User: The target is the damage-inducible protein DinB from Bacteroidota: MKSLFFELFAYNLDCNKRLITAFLSAGENVPDKSKKLFHHILTAHHVWNARLSGVAPAYGVWEAVPAVLEEKVNEENHILTGKILRQKDLSEIIDYKTSKGAPYSNNIRNILFHVVNHSTYHRGQIAMDFRDSGLEPLVTDYIFYKR

The starting minibinder is: GLLNHLEIEDILKKLGINVKYAKSNFVGYVKVEKGKDISSFEEVEISFDELYELAKLFSDEDDFDEKFEEAKKEALQ

Where do they meet?

Expert: All structures and binding outcomes here are computed predictions, with nothing measured experimentally. The binder lies across a mostly helical surface that includes the target's S3, F6, H78, I79, R86 and Y145. In the binder's second helix, K20 and Y21 touch Y145, S24 hydrogen-bonds to H78, and E33 forms a salt bridge with R86. L57 and F58, in its third helix, rest against F6.

User: Call the best design so far the template. Is a candidate with binder substitutions L57F and F58Y worth pursuing?

Expert: Not for binding, which is predicted to be about unchanged. F57 keeps leucine's contacts with the target's F6 and R86 and its backbone hydrogen bond to S3, and also reaches K2. Y58 rests on F6 as phenylalanine does. The template stays.

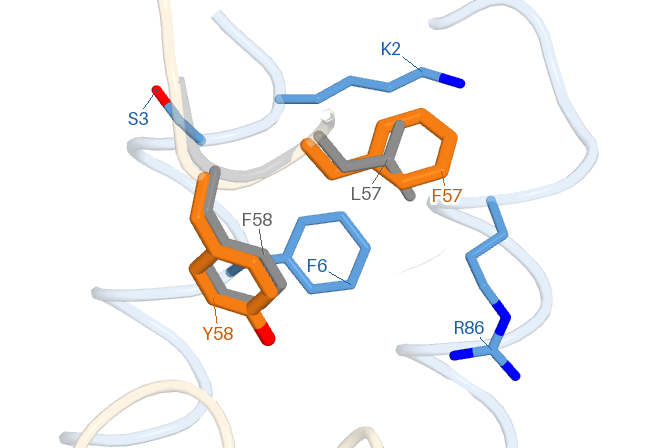
L57F and F58Y near the target's K2, S3, F6 and R86, with old side chains gray, new ones orange and target residues blue. In every panel, a dashed line is a polar contact in that particular model; only those that persist from model to model count as bonds in the text.

User: Is L57F alone predicted to give the better binder?

Expert: No, it is predicted to be comparable and is not kept. The ring again adds contact with the target's K2, while the binder's K31 trades packing on I79 for a salt bridge with E75. Position 57 appears to tolerate a ring without profiting from it.

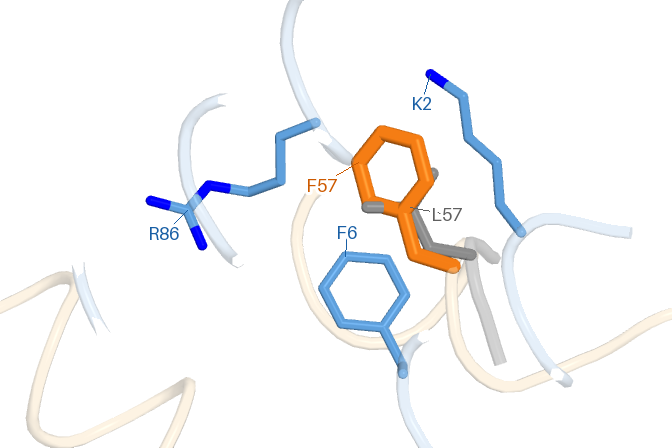
L57F beside the target's K2, F6 and R86.

User: If N25W were the only difference from the template, would binding remain the same?

Expert: No, it is predicted to increase. In the second helix, asparagine touches the target's F6 and hydrogen-bonds to R86. Tryptophan gives up that bond, but packs against F6, F9, H78 and G82 and hydrogen-bonds to the F6 backbone. Its broad ring probably fills space left open by the tiny G82. This candidate becomes the template.

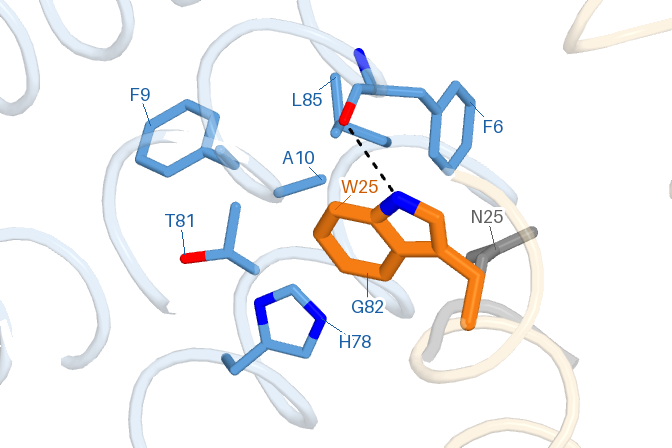
N25W among the target's F6, F9, H78 and G82.

User: Are N18D and D63N together a favourable change?

Expert: Yes, the prediction is favourable, and both carry forward. Neither loop residue has a steady target contact beforehand. D18 now brushes the target's K146, while N63 remains unengaged, and the binder's Y21 gains contact with F6 and W25 with T81. Charge attraction to K146 may contribute, but neither substitution can be credited alone.

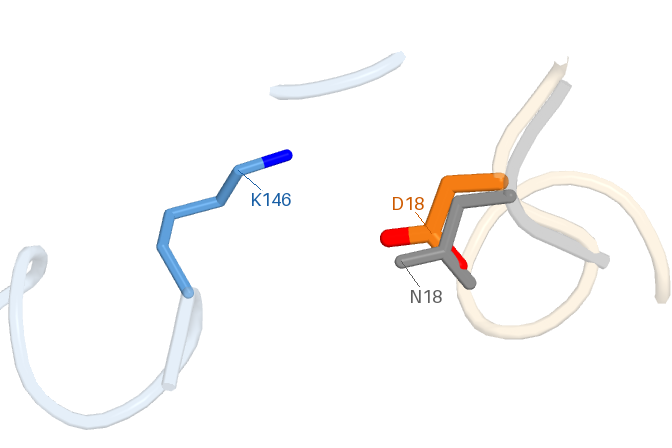
N18D near the target's K146.

User: Rate K20P with L54N: helps, hurts, or neutral?

Expert: It hurts badly in the prediction, so both are dropped. P20 loses lysine's packing on the target's Y145 and its hydrogen bond to that backbone. In the third helix, N54 turns a faint contact with R86 into a hydrogen bond. Proline may also disturb the second helix, though the pair leaves the blame unresolved.

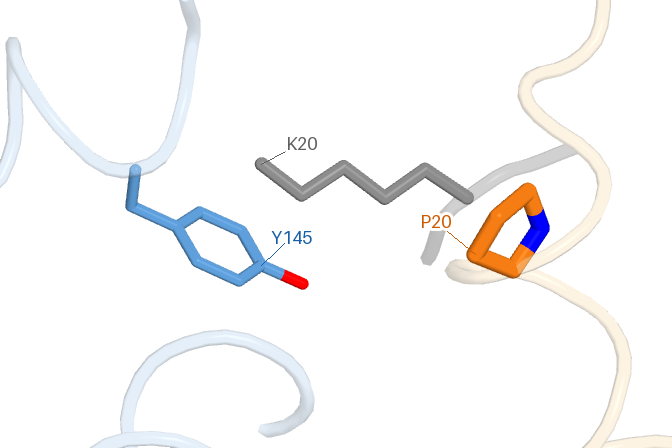
K20P beside the target's Y145.

User: Is the F58M candidate worth pursuing?

Expert: Yes, it is predicted to bind better and becomes the template. Both side chains lie against the target's F6, but the binder's L54 now packs on R86. Flexible, nonpolar methionine may let the third helix settle more closely than a rigid ring allows.

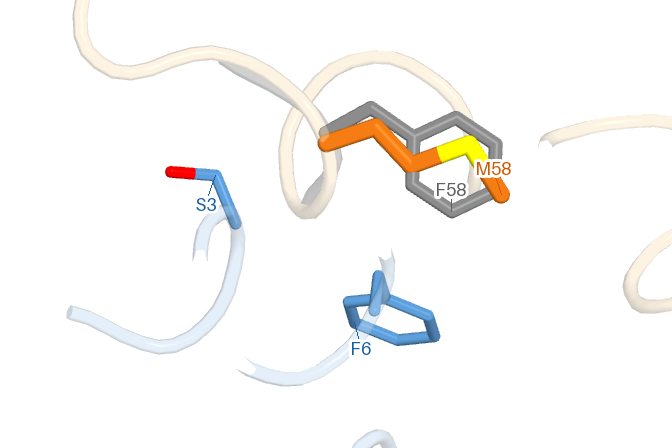
F58M near the target's S3 and F6.

User: Does E33D make the better binder?

Expert: No, it is predicted to be much worse, and E33 stays. Aspartate is one carbon shorter than glutamate, yet both form the salt bridge with the target's R86. The contacts do not explain the loss.

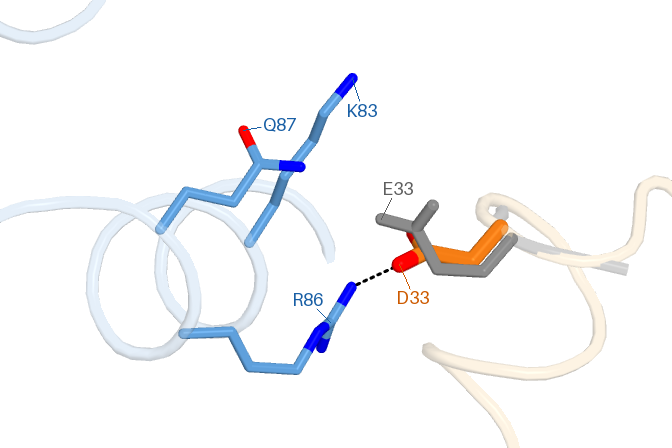
E33D near the target's K83, R86 and Q87.

User: With only L57I and M58Q changed, would binding remain the same?

Expert: No, it is predicted to fall sharply, so the template stands. I57 still touches the target's F6 and R86 but loses the backbone hydrogen bond to S3. Q58 puts a polar amide against F6, and the binder's L54 loses R86 while W25 loses T81. Either isoleucine's branching near the backbone or glutamine's polarity could be responsible.

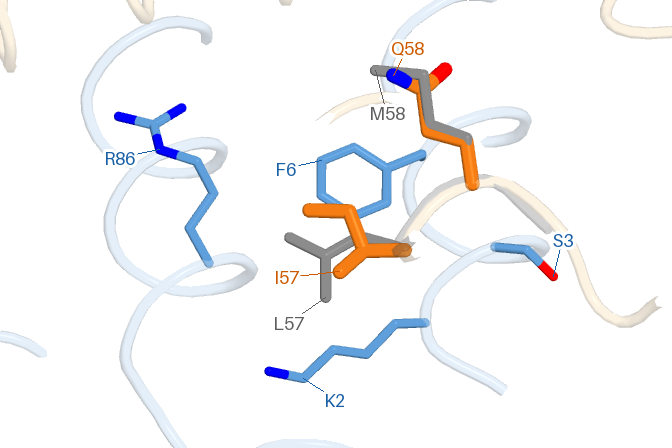
L57I and M58Q near the target's K2, S3, F6 and R86.

User: Is K20Y favourable for binding?

Expert: No, it is predicted to be unfavourable and is left out. Tyrosine packs on the target's Y145 and hydrogen-bonds to D14, but lacks lysine's bond to the Y145 backbone. The proline candidate lacks it too, which suggests that this bond matters.

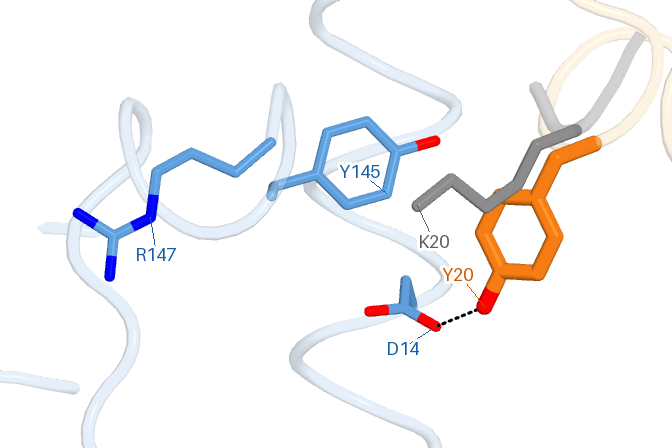
K20Y near the target's D14, Y145 and R147.

User: How would you rate L57V with M58T?

Expert: The pair is predicted to hurt greatly, and neither is kept. V57 retains the target's F6 and R86, and T58 retains F6, but the backbone bond to S3 and the L54 contact with R86 disappear again. Both new residues are shorter and branch at the beta carbon, which tends to suit helices poorly.

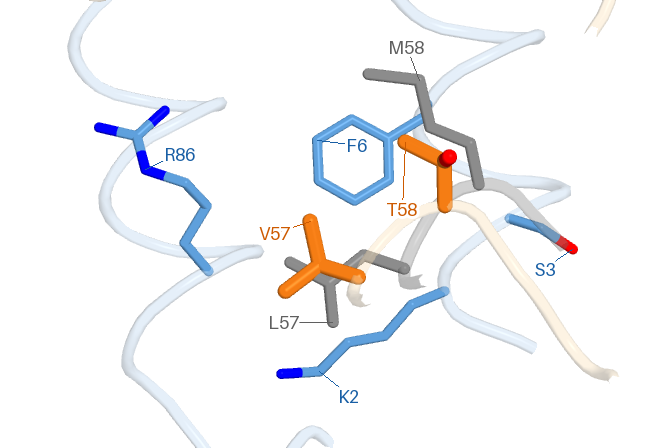
L57V and M58T near the target's K2, S3, F6 and R86.

User: Is a candidate with Y21A and V32S worth pursuing?

Expert: Yes, it is predicted to bind better, and both enter the template. Y21 hydrogen-bonds to the target's E7 and packs on E7, A10 and Y145, whereas alanine only grazes A10 and Y145. Further along the second helix, serine replaces valine's packing on I79 with light contact to I79 and R86. Lost contacts do not explain a gain, though either smaller residue might relieve crowding.

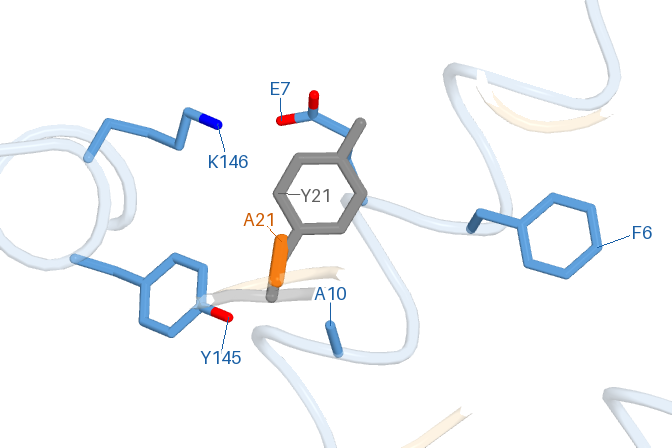
Y21A near the target's E7, A10, Y145 and K146.

User: Do G28S and S59D give the better binder?

Expert: No, they are predicted to be worse, and both are discarded. In the second helix, S28 packs on the target's I79, which glycine scarcely reaches. In the loop, D59 only skims S3, as serine does. Position 28 may have little room for a side chain, but the added charge at 59 could equally be the cause.

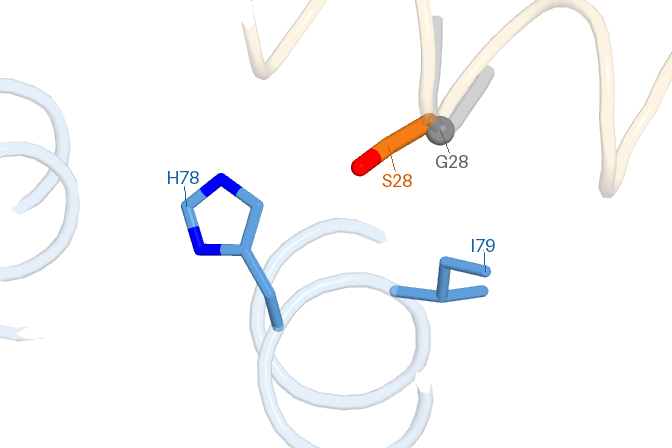
G28S beside the target's H78 and I79.

User: If Y29R were the only difference, would binding remain the same?

Expert: No, it is predicted to drop steeply, so Y29 stays. This second-helix tyrosine lies against the target's R86. The arginine candidate has no reliable modelled placement, so its contacts are unknown. Repulsion between neighbouring arginines is a plausible explanation.

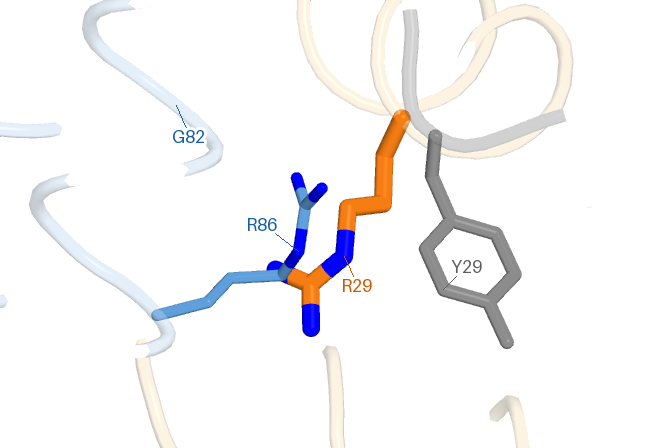
Y29R, laid onto the template's pose, near the target's G82 and R86.

User: Is D18Q with S32H a favourable change?

Expert: No, the prediction is strongly unfavourable, and the template is retained. In this template, D18 forms a salt bridge with the target's K146, which glutamine reduces to a hydrogen bond. H32 packs on I79, where serine makes only light contact. Lost charge pairing, added bulk or both may account for the result.

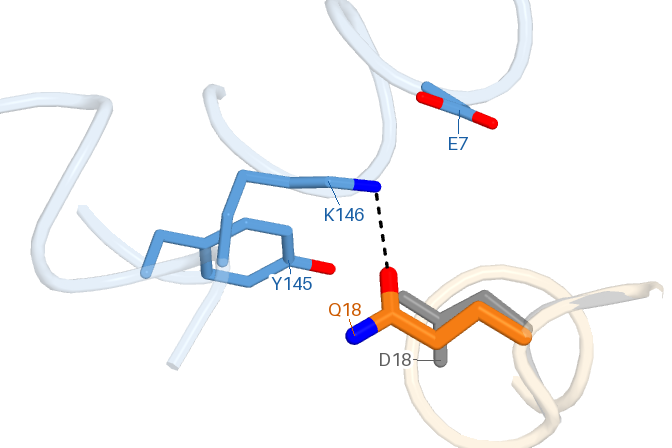
D18Q near the target's E7, Y145 and K146.

User: Rate D60H: helps, hurts, or neutral?

Expert: It is predicted to be neutral, so D60 remains. In this loop position, histidine keeps the hydrogen bond to the target's S3, packs against it and adds a bond to E7. The negative charge seems dispensable, and the extra contacts bring no clear benefit.

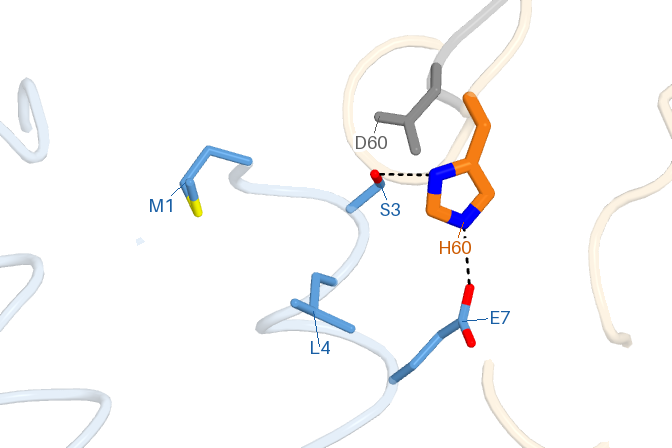
D60H near the target's M1, S3, L4 and E7.

User: Is the candidate combining E33D and L57F worth pursuing?

Expert: Not for binding, which is predicted to stay about level, so the template holds. D33 keeps the salt bridge with the target's R86, and F57 again reaches K2. The binder's S32 gains a hydrogen bond to K83, while Y29 loses R86. The earlier large penalty for E33D is absent, but the template has since acquired A21 and S32, so F57 cannot be singled out as compensating.

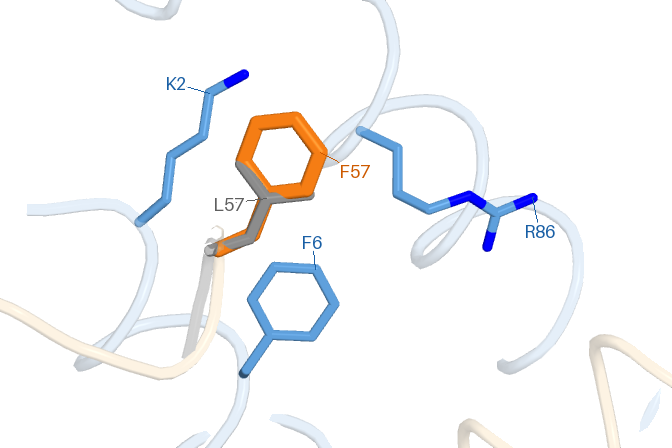
L57F beside the target's K2, F6 and R86.

User: Do S24F and W25M make the better binder?

Expert: No, they are predicted to be far worse and are not adopted. F24 packs on the target's A10, L13 and H78 but loses serine's hydrogen bond to H78. M25 still touches F6, yet gives up F9, H78, T81, G82 and the bond to the F6 backbone. That fits tryptophan being an anchor, although F24 may share the blame.

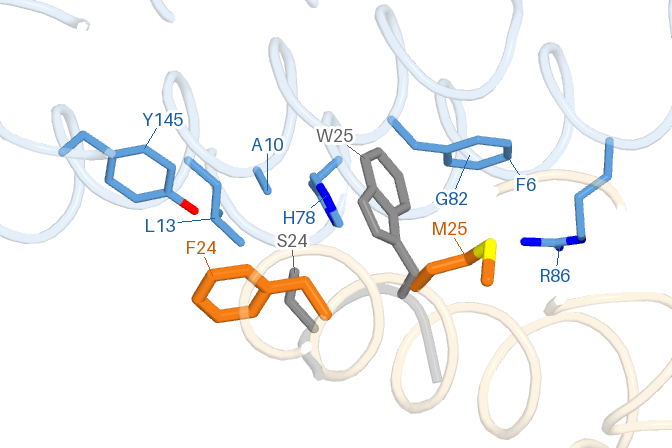
S24F and W25M near the target's F6, A10, L13, H78 and G82.

User: Which design comes out best overall?

Expert: The one carrying N18D, Y21A, N25W, V32S, F58M and D63N, which has a confidently modelled interface and is predicted to bind far better than the start: GLLNHLEIEDILKKLGIDVKAAKSWFVGYVKSEKGKDISSFEEVEISFDELYELAKLMSDEDNFDEKFEEAKKEALQ

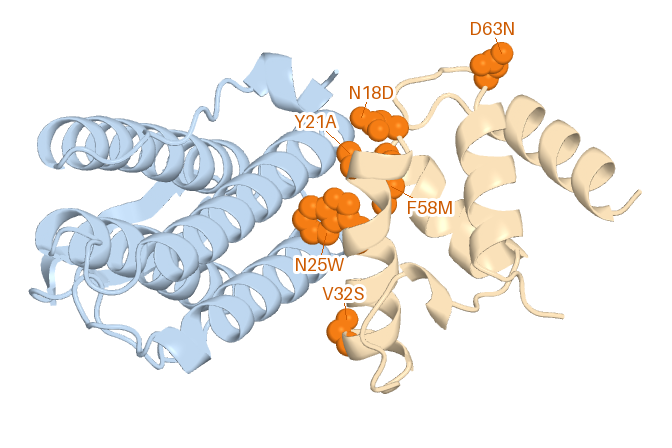
The final complex, with the target pale blue, the binder pale orange and side chains that differ from the start as orange spheres.

User: What does this target want from a binder?

Expert: The predictions favour tryptophan at binder position 25, set among the target's F6, F9, H78, T81 and G82, with S24 bonding to H78 beside it. They favour leucine or phenylalanine at 57, preserving the backbone bond to S3, and methionine at 58 against F6. Position 60 can bond to S3 through either aspartate or histidine.

Around the target's R86, the favoured design has tyrosine at 29, leucine at 54 and an acid at 33, where glutamate is safer because aspartate is tolerated in only one of the settings tried. K31 pairs with E75, K20 bonds to the Y145 backbone, and D18 pairs with K146. Small residues suit 21 and 32, although support for them, as for D18, comes from paired substitutions.

The predictions argue against arginine at 29, giving up the backbone bond made by K20, and combining a beta-branched residue at 57 with a polar one at 58. Extra contacts alone are a poor guide, since those made by Y20, F57 and H60 bring no predicted improvement.